Substitutions in a nanobody against a bacterial glutaredoxin domain-containing protein

The starting design is a 118-residue nanobody (VHH) with no reliably modelled position on its target, a bacterial glutaredoxin domain-containing protein. All structures and outcomes here are model predictions rather than experimental findings.

Target sequence: MQITAYLKPTCGWSRSVRETLSRYDLCYEDKNIHIPDNYAEMVTKSGQPLSPCVEIDGEMLADIDGQELEDYLLRTDNHISVKQ

Starting nanobody: QVKLEESGGGLVQAGGSLRLSCAASGRTSSIDFMGWFRQTPGKERELVAAIFLDRDITHYADSVKGRFTISRDNAKSTVYLQMNSLKPEDTAVYYCAAVDISRDEMYWGPGTQVTVSS

Modelled complex:
């Protein structure tokens, strides 16, 4: 599973995404969008300017929080074990 | 703190052209990104074209590539969208957007209607 997360360093929405990825023990590339090249990448791939965004195996999940990410993970039947 | 005003919208026949302008005023020196989005009723806004001001890198939605061109003037406070070979499916409200990434601030214009008749 290839995961890239476009996140702010100190935002609550970004924290919720990091917490979900950590809870499921998922490795990911953390791209700080206060760096303009990373922000440009997020906007180009997602077609919209709002963060957080998470790309999983080439599918861009745009403008999501940690709960929306969790709902996606549960729905896609990935190799991860999910405990509520 | 940043004001955006669009102009240039209107009614045009299919195959025709329009040029949209977006003038930015106020605290514009920290803006990293400007772009055009469009929206039809009942749908989400979609990116049409963007320009990243640090290096003038441009991006386009696939549906408009080869027909639309984003550009800016020397002052970097105005961006343009040249829309050629217009189709009825290009009919939408077009919004200018500007983003200050480090402050997490995003500004929208009030929008300008583009209507393409068949």
């Amino acid at each position: 599973m290839q995961i890239t997360a476009y996140l702010k360093p100190t935002c609550g929405w970004s924290r919720s995404v990091r917490e979900t990825l950590s809870r499921y023990d998922l490795c990911y590339e953390d791209k700080n969008i206060h760096i303009p090249d990373n922000y440009a990448e997020m906007v180009t791939k997602s077609g919209q300017p709002l963060s957080p965004c998470v790309e999983i195996d080439g599918e861009m999940l745009a403008d999501i929080d940690g709960q929306e990410l969790e709902d996606y993970l549960l729905r896609t039947d990935n190799h991860i074990s999910v405990k509520q | 703190q940043v004001k955006l005003e669009e102009s240039g919208g209107g009614l045009v026949q299919a195959g025709g052209s329009l040029r949209l302008s977006c003038a930015a005023s106020g605290r514009t020196s920290s803006i990293d990104f400007m772009g055009w989005f469009r929206q039809t009723p009942g749908k989400e806004r979609e990116l049409v074209a963007a320009i990243f001001l640090d290096r003038d890198i441009t991006h386009y939605a696939d549906s408009v590539k080869g027909r639309f061109t984003i550009s800016r003037d020397n002052a970097k406070s105005t961006v343009y969208l040249q829309m050629n070979s217009l189709k009825p499916e290009d009919t939408a409200v077009y919004y200018c957007a500007a983003v200050d990434i480090s402050r997490d601030e995003m500004y929208w214009g009030p929008g300008t209607q583009v209507t393409v008749s068949s």

Residues are numbered sequentially along each chain, without an antibody scheme. Each step alters the nanobody and is compared with the reference, the best design so far.

Step 1 is Phe52→Tyr in the CDR2 loop, where the phenylalanine has no assignable contacts yet. The substitution is computed to be unfavorable. With the added hydroxyl the binder still lacks a settled pose, so contacts cannot explain the loss.

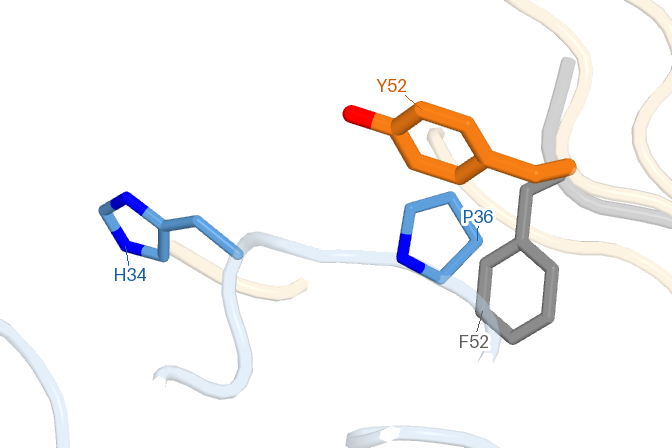
Phe52→Tyr, with the old binder overlaid on the new pose, near target His34 and Pro36 (old side chain gray, new orange, target residues blue). Dashes in these pictures mark polar contacts in a single prediction; some don't hold up in repeat predictions, and the text doesn't count them.

Step 2 is Phe52→Asp + Val99→Phe, in CDR2 and CDR3, where neither original residue has a dependable partner. The modelled interface deteriorates. Placement remains uncertain, and the effects of the new charge and the new ring cannot be separated.

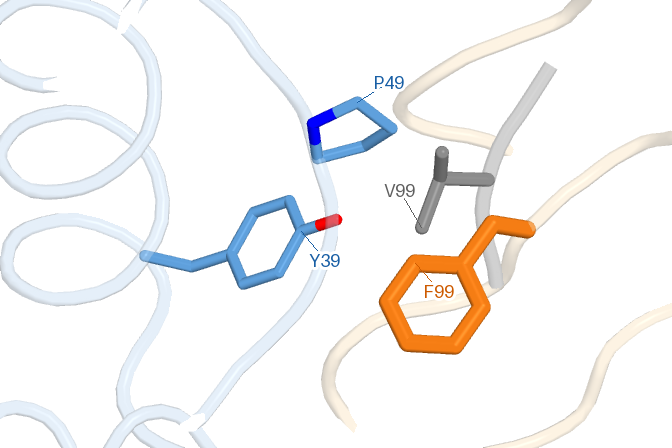
Val99→Phe with target Tyr39 and Pro49.

Step 3, Met106→Gln, replaces a CDR3 methionine whose contacts are likewise undefined. The modelled interface improves, and Gln106 enters the reference. The binder now has a credible pose, with the glutamine against Pro49 and Leu50 in a target loop. A slightly more compact side chain may let CDR3 settle there.

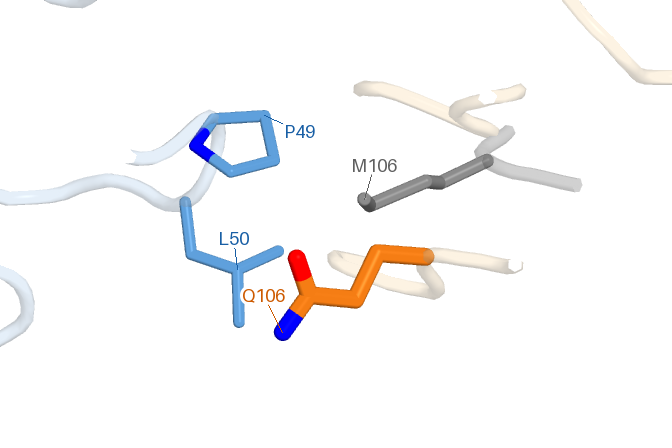
Met106→Gln with target Pro49 and Leu50.

Step 4, Val99→Met, alters a residue that rests on target Pro49. The result is computed to be unfavorable. The pose becomes unreliable again, perhaps because a space suited to valine cannot hold a longer chain.

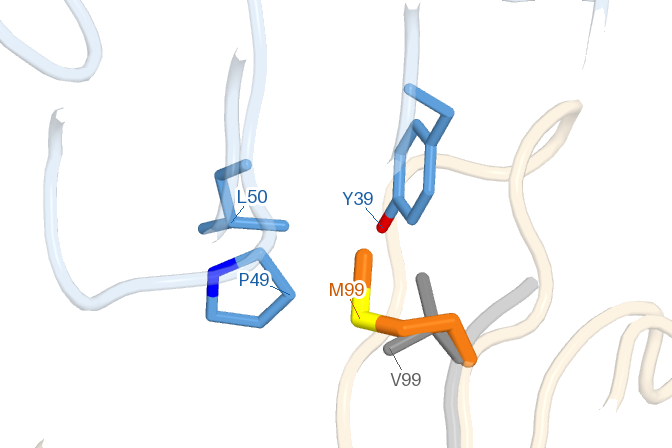
Val99→Met, overlaid on the earlier pose, with target Tyr39, Pro49 and Leu50.

In step 5, Phe33→Ala removes a CDR1 ring that lies against Tyr39 on a target helix. The modelled interface deteriorates sharply. No dependable placement survives, suggesting that this aromatic contact helps anchor the binder.

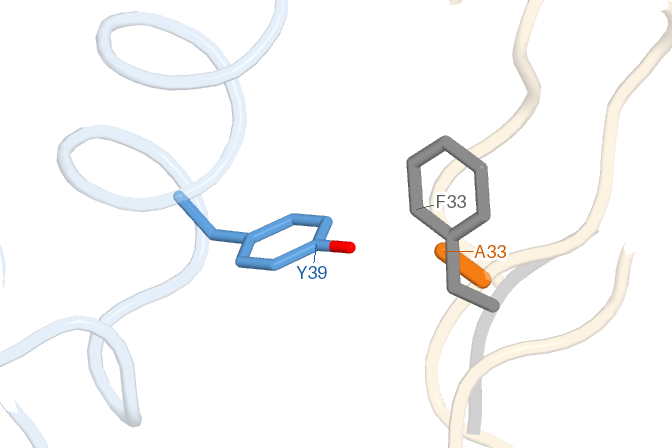
Phe33→Ala with target Tyr39.

Step 6 is Asp104→Tyr in CDR3. The aspartate forms a salt bridge with target Lys8, contacts Trp13 and hydrogen-bonds to Ser51. This substitution is computed to be strongly unfavorable. The binder loses its defined pose, probably because a bulky ring cannot reproduce the close polar contacts of a short side chain.

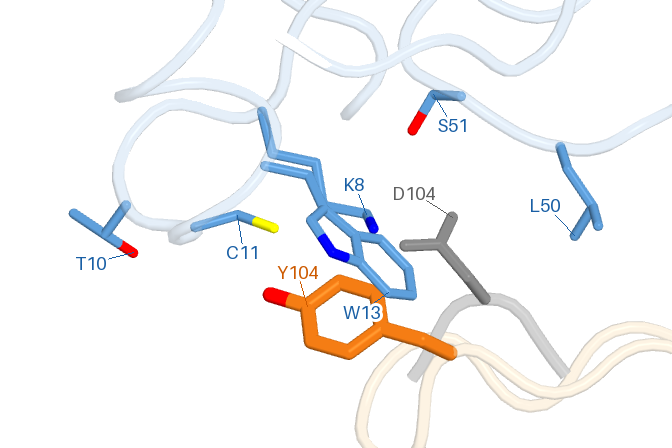
Asp104→Tyr, overlaid on the earlier pose, with target Lys8, Trp13, Leu50 and Ser51.

Step 7, Gln106→Ala, shortens the side chain lying against target Pro49 and Leu50. The modelled interface improves markedly, and Ala106 is carried forward. Alanine only grazes those two residues. The progression from methionine through glutamine to alanine suggests that clearance matters more than contact here, perhaps letting the rest of CDR3 approach the target.

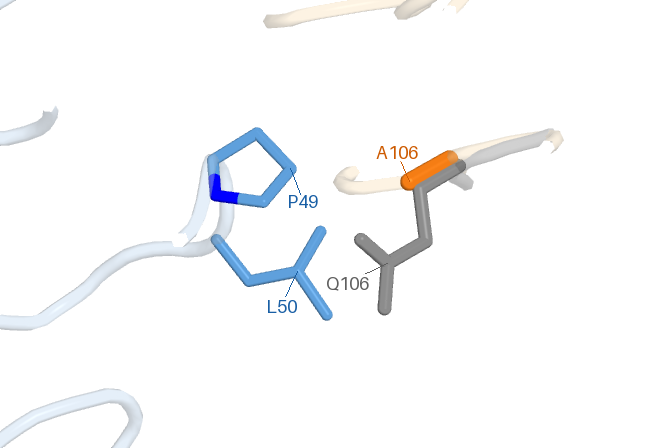
Gln106→Ala with target Pro49 and Leu50.

Step 8 is Phe52→Leu, at a ring that now rests on target Pro36 and Tyr39. The prediction is strongly unfavorable. Leucine keeps the Pro36 contact but loses Tyr39, so hydrophobicity alone seems insufficient and a broad, flat side chain may be needed to span both.

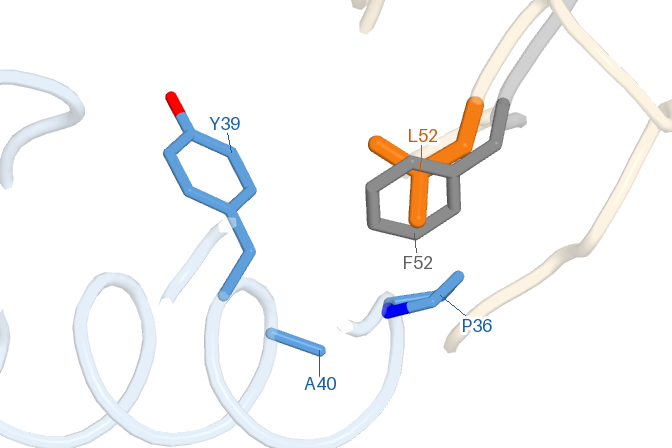
Phe52→Leu with target Pro36, Tyr39 and Ala40.

Step 9 combines Phe52→Tyr + Ile57→Leu in CDR2. Both original residues touch target Pro36, and Phe52 also meets Tyr39. Together the substitutions are computed to be unfavorable. Those contacts persist, and Tyr52 even adds a hydrogen bond to the Pro36 backbone. Burying the hydroxyl may cost more than that bond returns, but Leu57 could also be responsible.

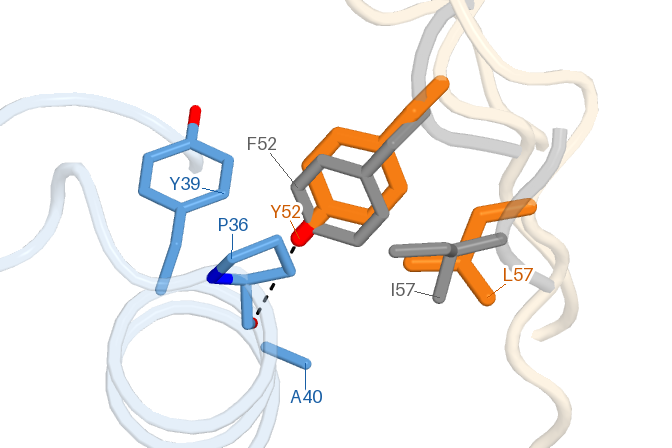
Phe52→Tyr + Ile57→Leu with target Pro36, Tyr39 and Ala40.

Step 10 is Phe52→Trp + Asp104→Asn. Phe52 covers target Pro36 and Tyr39, while Asp104 pairs with Lys8, touches Trp13 and hydrogen-bonds to the backbone and side chain of Ser51. The pair is computed to be favorable, and both join the reference. Trp52 extends the packing to Ala40, and binder Arg55 comes to rest on Pro36. Asn104 gives up the salt bridge but keeps its Trp13 and Ser51 interactions and gains Leu50. The larger ring plausibly covers the helix better, and the charge at 104 appears dispensable, although neither substitution can be credited alone.

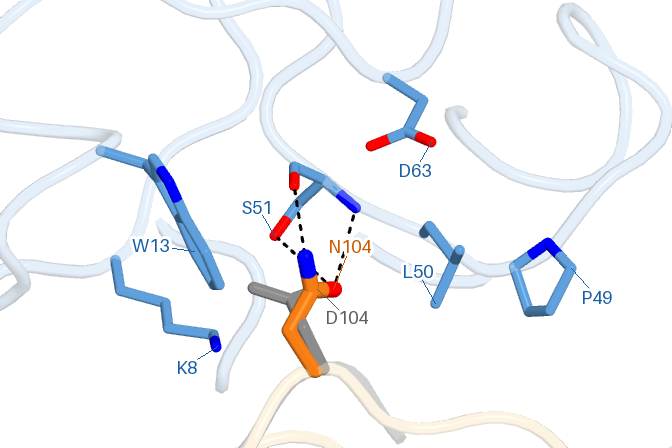
Asp104→Asn with target Lys8, Trp13, Leu50 and Ser51.

Step 11, Ile57→Gln, puts a polar residue in place of one that leans on target Pro36. The modelled interface is essentially unchanged, and the reference stands. Glutamine makes the same contact, suggesting a partly exposed position with little need for hydrophobicity.

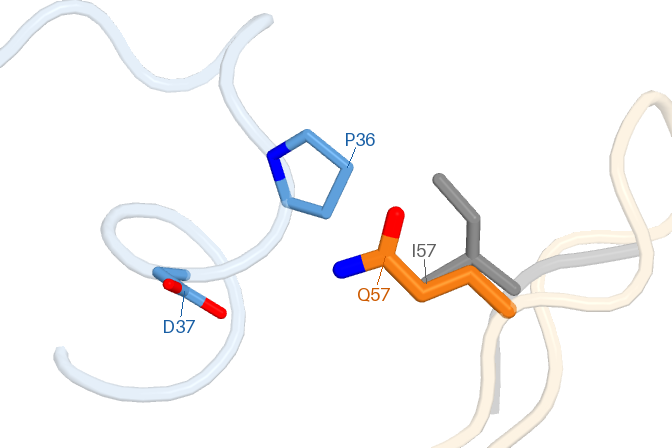
Ile57→Gln with target Pro36 and Asp37.

Step 12, Phe33→Met, exchanges the ring on target Tyr39 for a flexible chain. This is computed to be unfavorable. Methionine still reaches Tyr39, and binder Ala106 now sits against Pro49. Given the larger loss with alanine, nonpolar bulk seems to replace only part of what the ring provides.

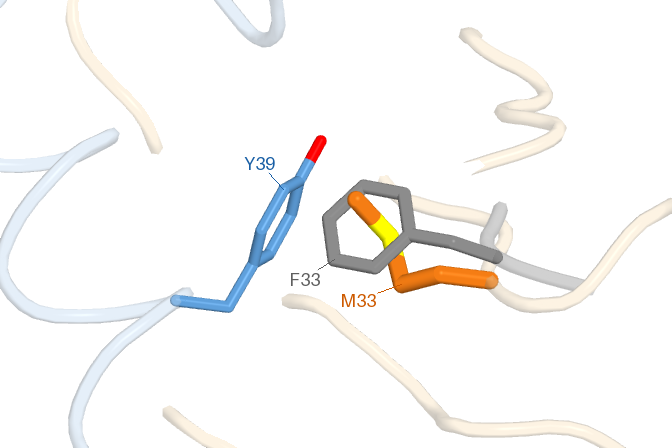
Phe33→Met with target Tyr39.

Step 13 is Val99→Leu + Arg103→Tyr in CDR3, where the valine contacts target Pro49 and the arginine only brushes Lys8. A large deterioration of the modelled interface follows. The binder can no longer be placed reliably. Crowding at 99 would agree with the methionine result, but Tyr103 may contribute.

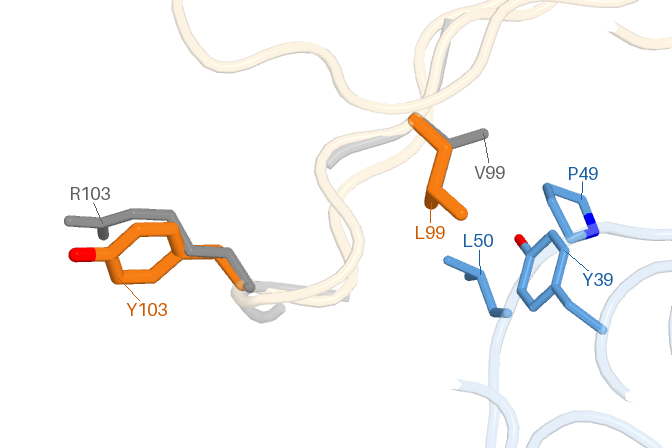
Val99→Leu + Arg103→Tyr with target Tyr39, Pro49 and Leu50.

Step 14, Val99→Phe + Ser102→Ile, replaces the valine on target Pro49 and a serine whose backbone hydrogen-bonds to Lys8. The combination is computed to be very unfavorable. Again no settled pose remains. Every enlargement at 99 has accompanied a loss, consistent with a tight space, though the share of Ile102 is unknown.

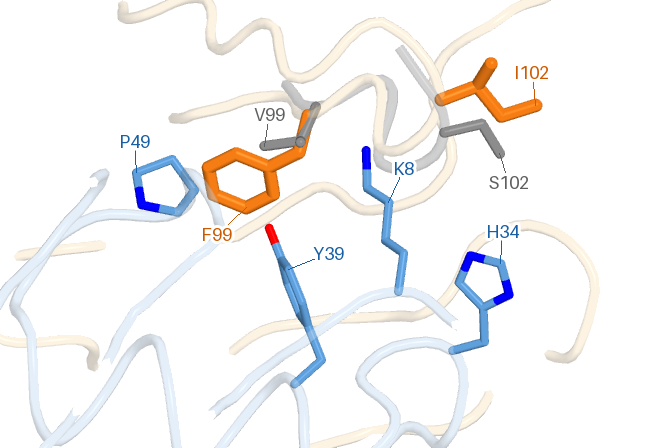
Val99→Phe + Ser102→Ile with target Lys8, His34, Tyr39 and Pro49.

Step 15 is Ile57→Met, at the side chain touching target Pro36. The computed effect is about neutral, so Ile57 stays. Methionine preserves the contact, as glutamine did, supporting the view that this position is permissive.

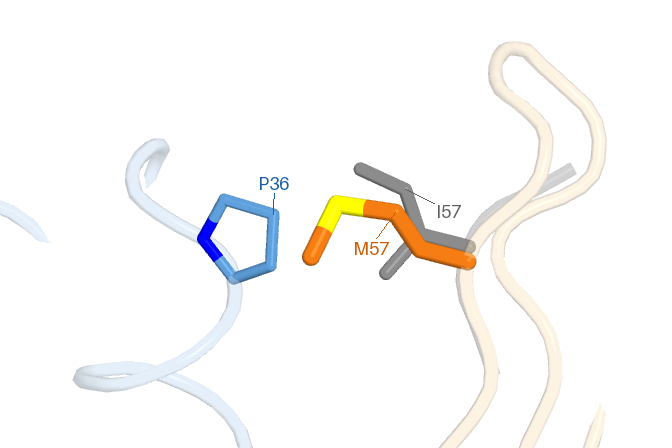
Ile57→Met with target Pro36.

In step 16, Ser102→Tyr enlarges the residue whose backbone bonds to target Lys8. The modelled interface holds roughly level, and serine is retained. The hydrogen bond persists, presumably because it depends on the main chain, while the ring adds no contact.

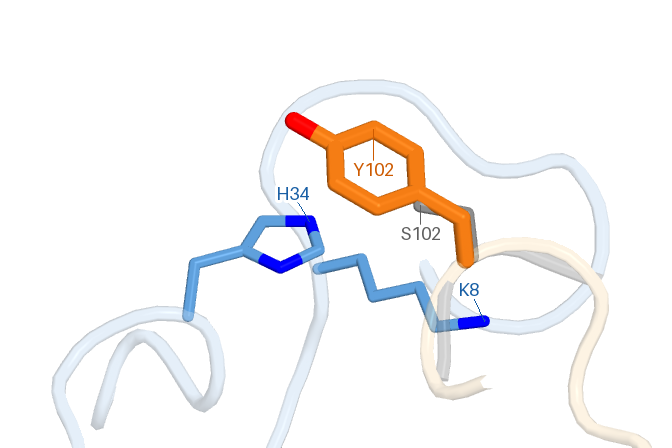
Ser102→Tyr with target Lys8 and His34.

Step 17, Arg55→Leu + Arg103→Ala, removes an arginine resting on target Pro36 and another that skims Lys8. The prediction shows little difference, and the reference is kept. Leu55 and Ala103 make only glancing contact with those respective partners, so neither arginine appears essential.

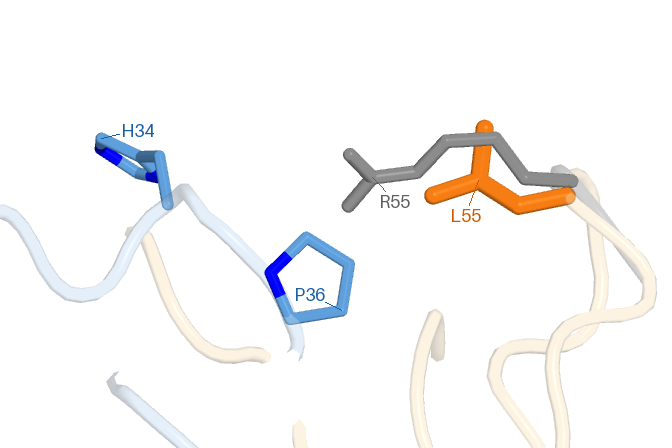
Arg55→Leu with target His34 and Pro36.

Step 18 is Ser102→Ile + Arg103→Val, replacing the serine whose backbone bonds to target Lys8 and the arginine that lightly touches it. The modelled interface deteriorates substantially. Both contacts remain, but binder Asn104 loses its hydrogen bond to the Ser51 side chain. Since tyrosine at 102 and alanine at 103 are tolerated, adjacent β-branched residues, which restrict backbone geometry, may distort the loop. Neither is tested alone.

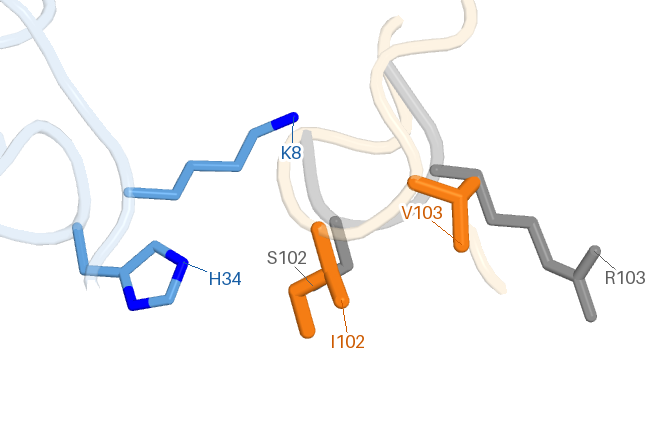
Ser102→Ile + Arg103→Val with target Lys8 and His34.

The best design overall is that of step 10, carrying Phe52→Trp + Asp104→Asn + Met106→Ala. It is computed to be far more favorable than the start, although its interface is predicted with only moderate confidence.

Final nanobody: QVKLEESGGGLVQAGGSLRLSCAASGRTSSIDFMGWFRQTPGKERELVAAIWLDRDITHYADSVKGRFTISRDNAKSTVYLQMNSLKPEDTAVYYCAAVDISRNEAYWGPGTQVTVSS

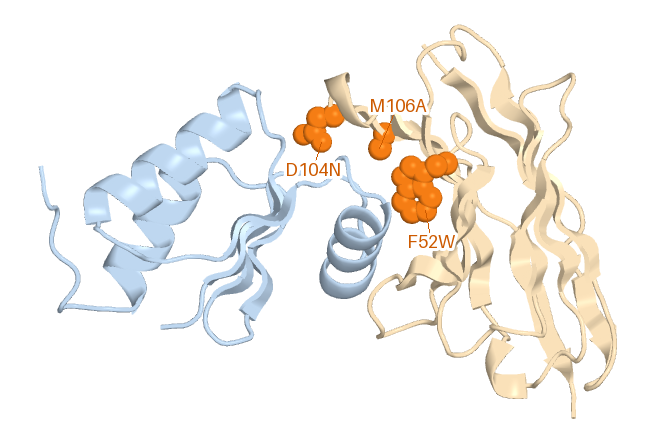
The whole final complex, with the target pale blue, the binder pale orange and side chains that differ from the start as orange spheres.

On the target's helical face, the predictions favor aromatic coverage: binder Phe33 on Tyr39, and Trp52 across Pro36, Tyr39 and Ala40. Along the target loops they favor compact residues: Val99 on Pro49, a minimal side chain at 106, and a short polar one such as Asn104 that bonds to Ser51 beside Trp13 and Leu50. The backbone of binder residues 101 and 102 engages target Lys8. Further contacts, untested by substitution, place binder Phe37 and Leu47 on Val43, His59 on Ala40, Ile101 on Tyr39 and Trp108 on Pro49.

Binder positions 55 and 57 appear tolerant, as do 102 and 103 within limits. The predictions argue against losing the rings at 33 or 52, tyrosine at 52, added bulk at 99, 104 or 106, and β-branched residues together at 102 and 103.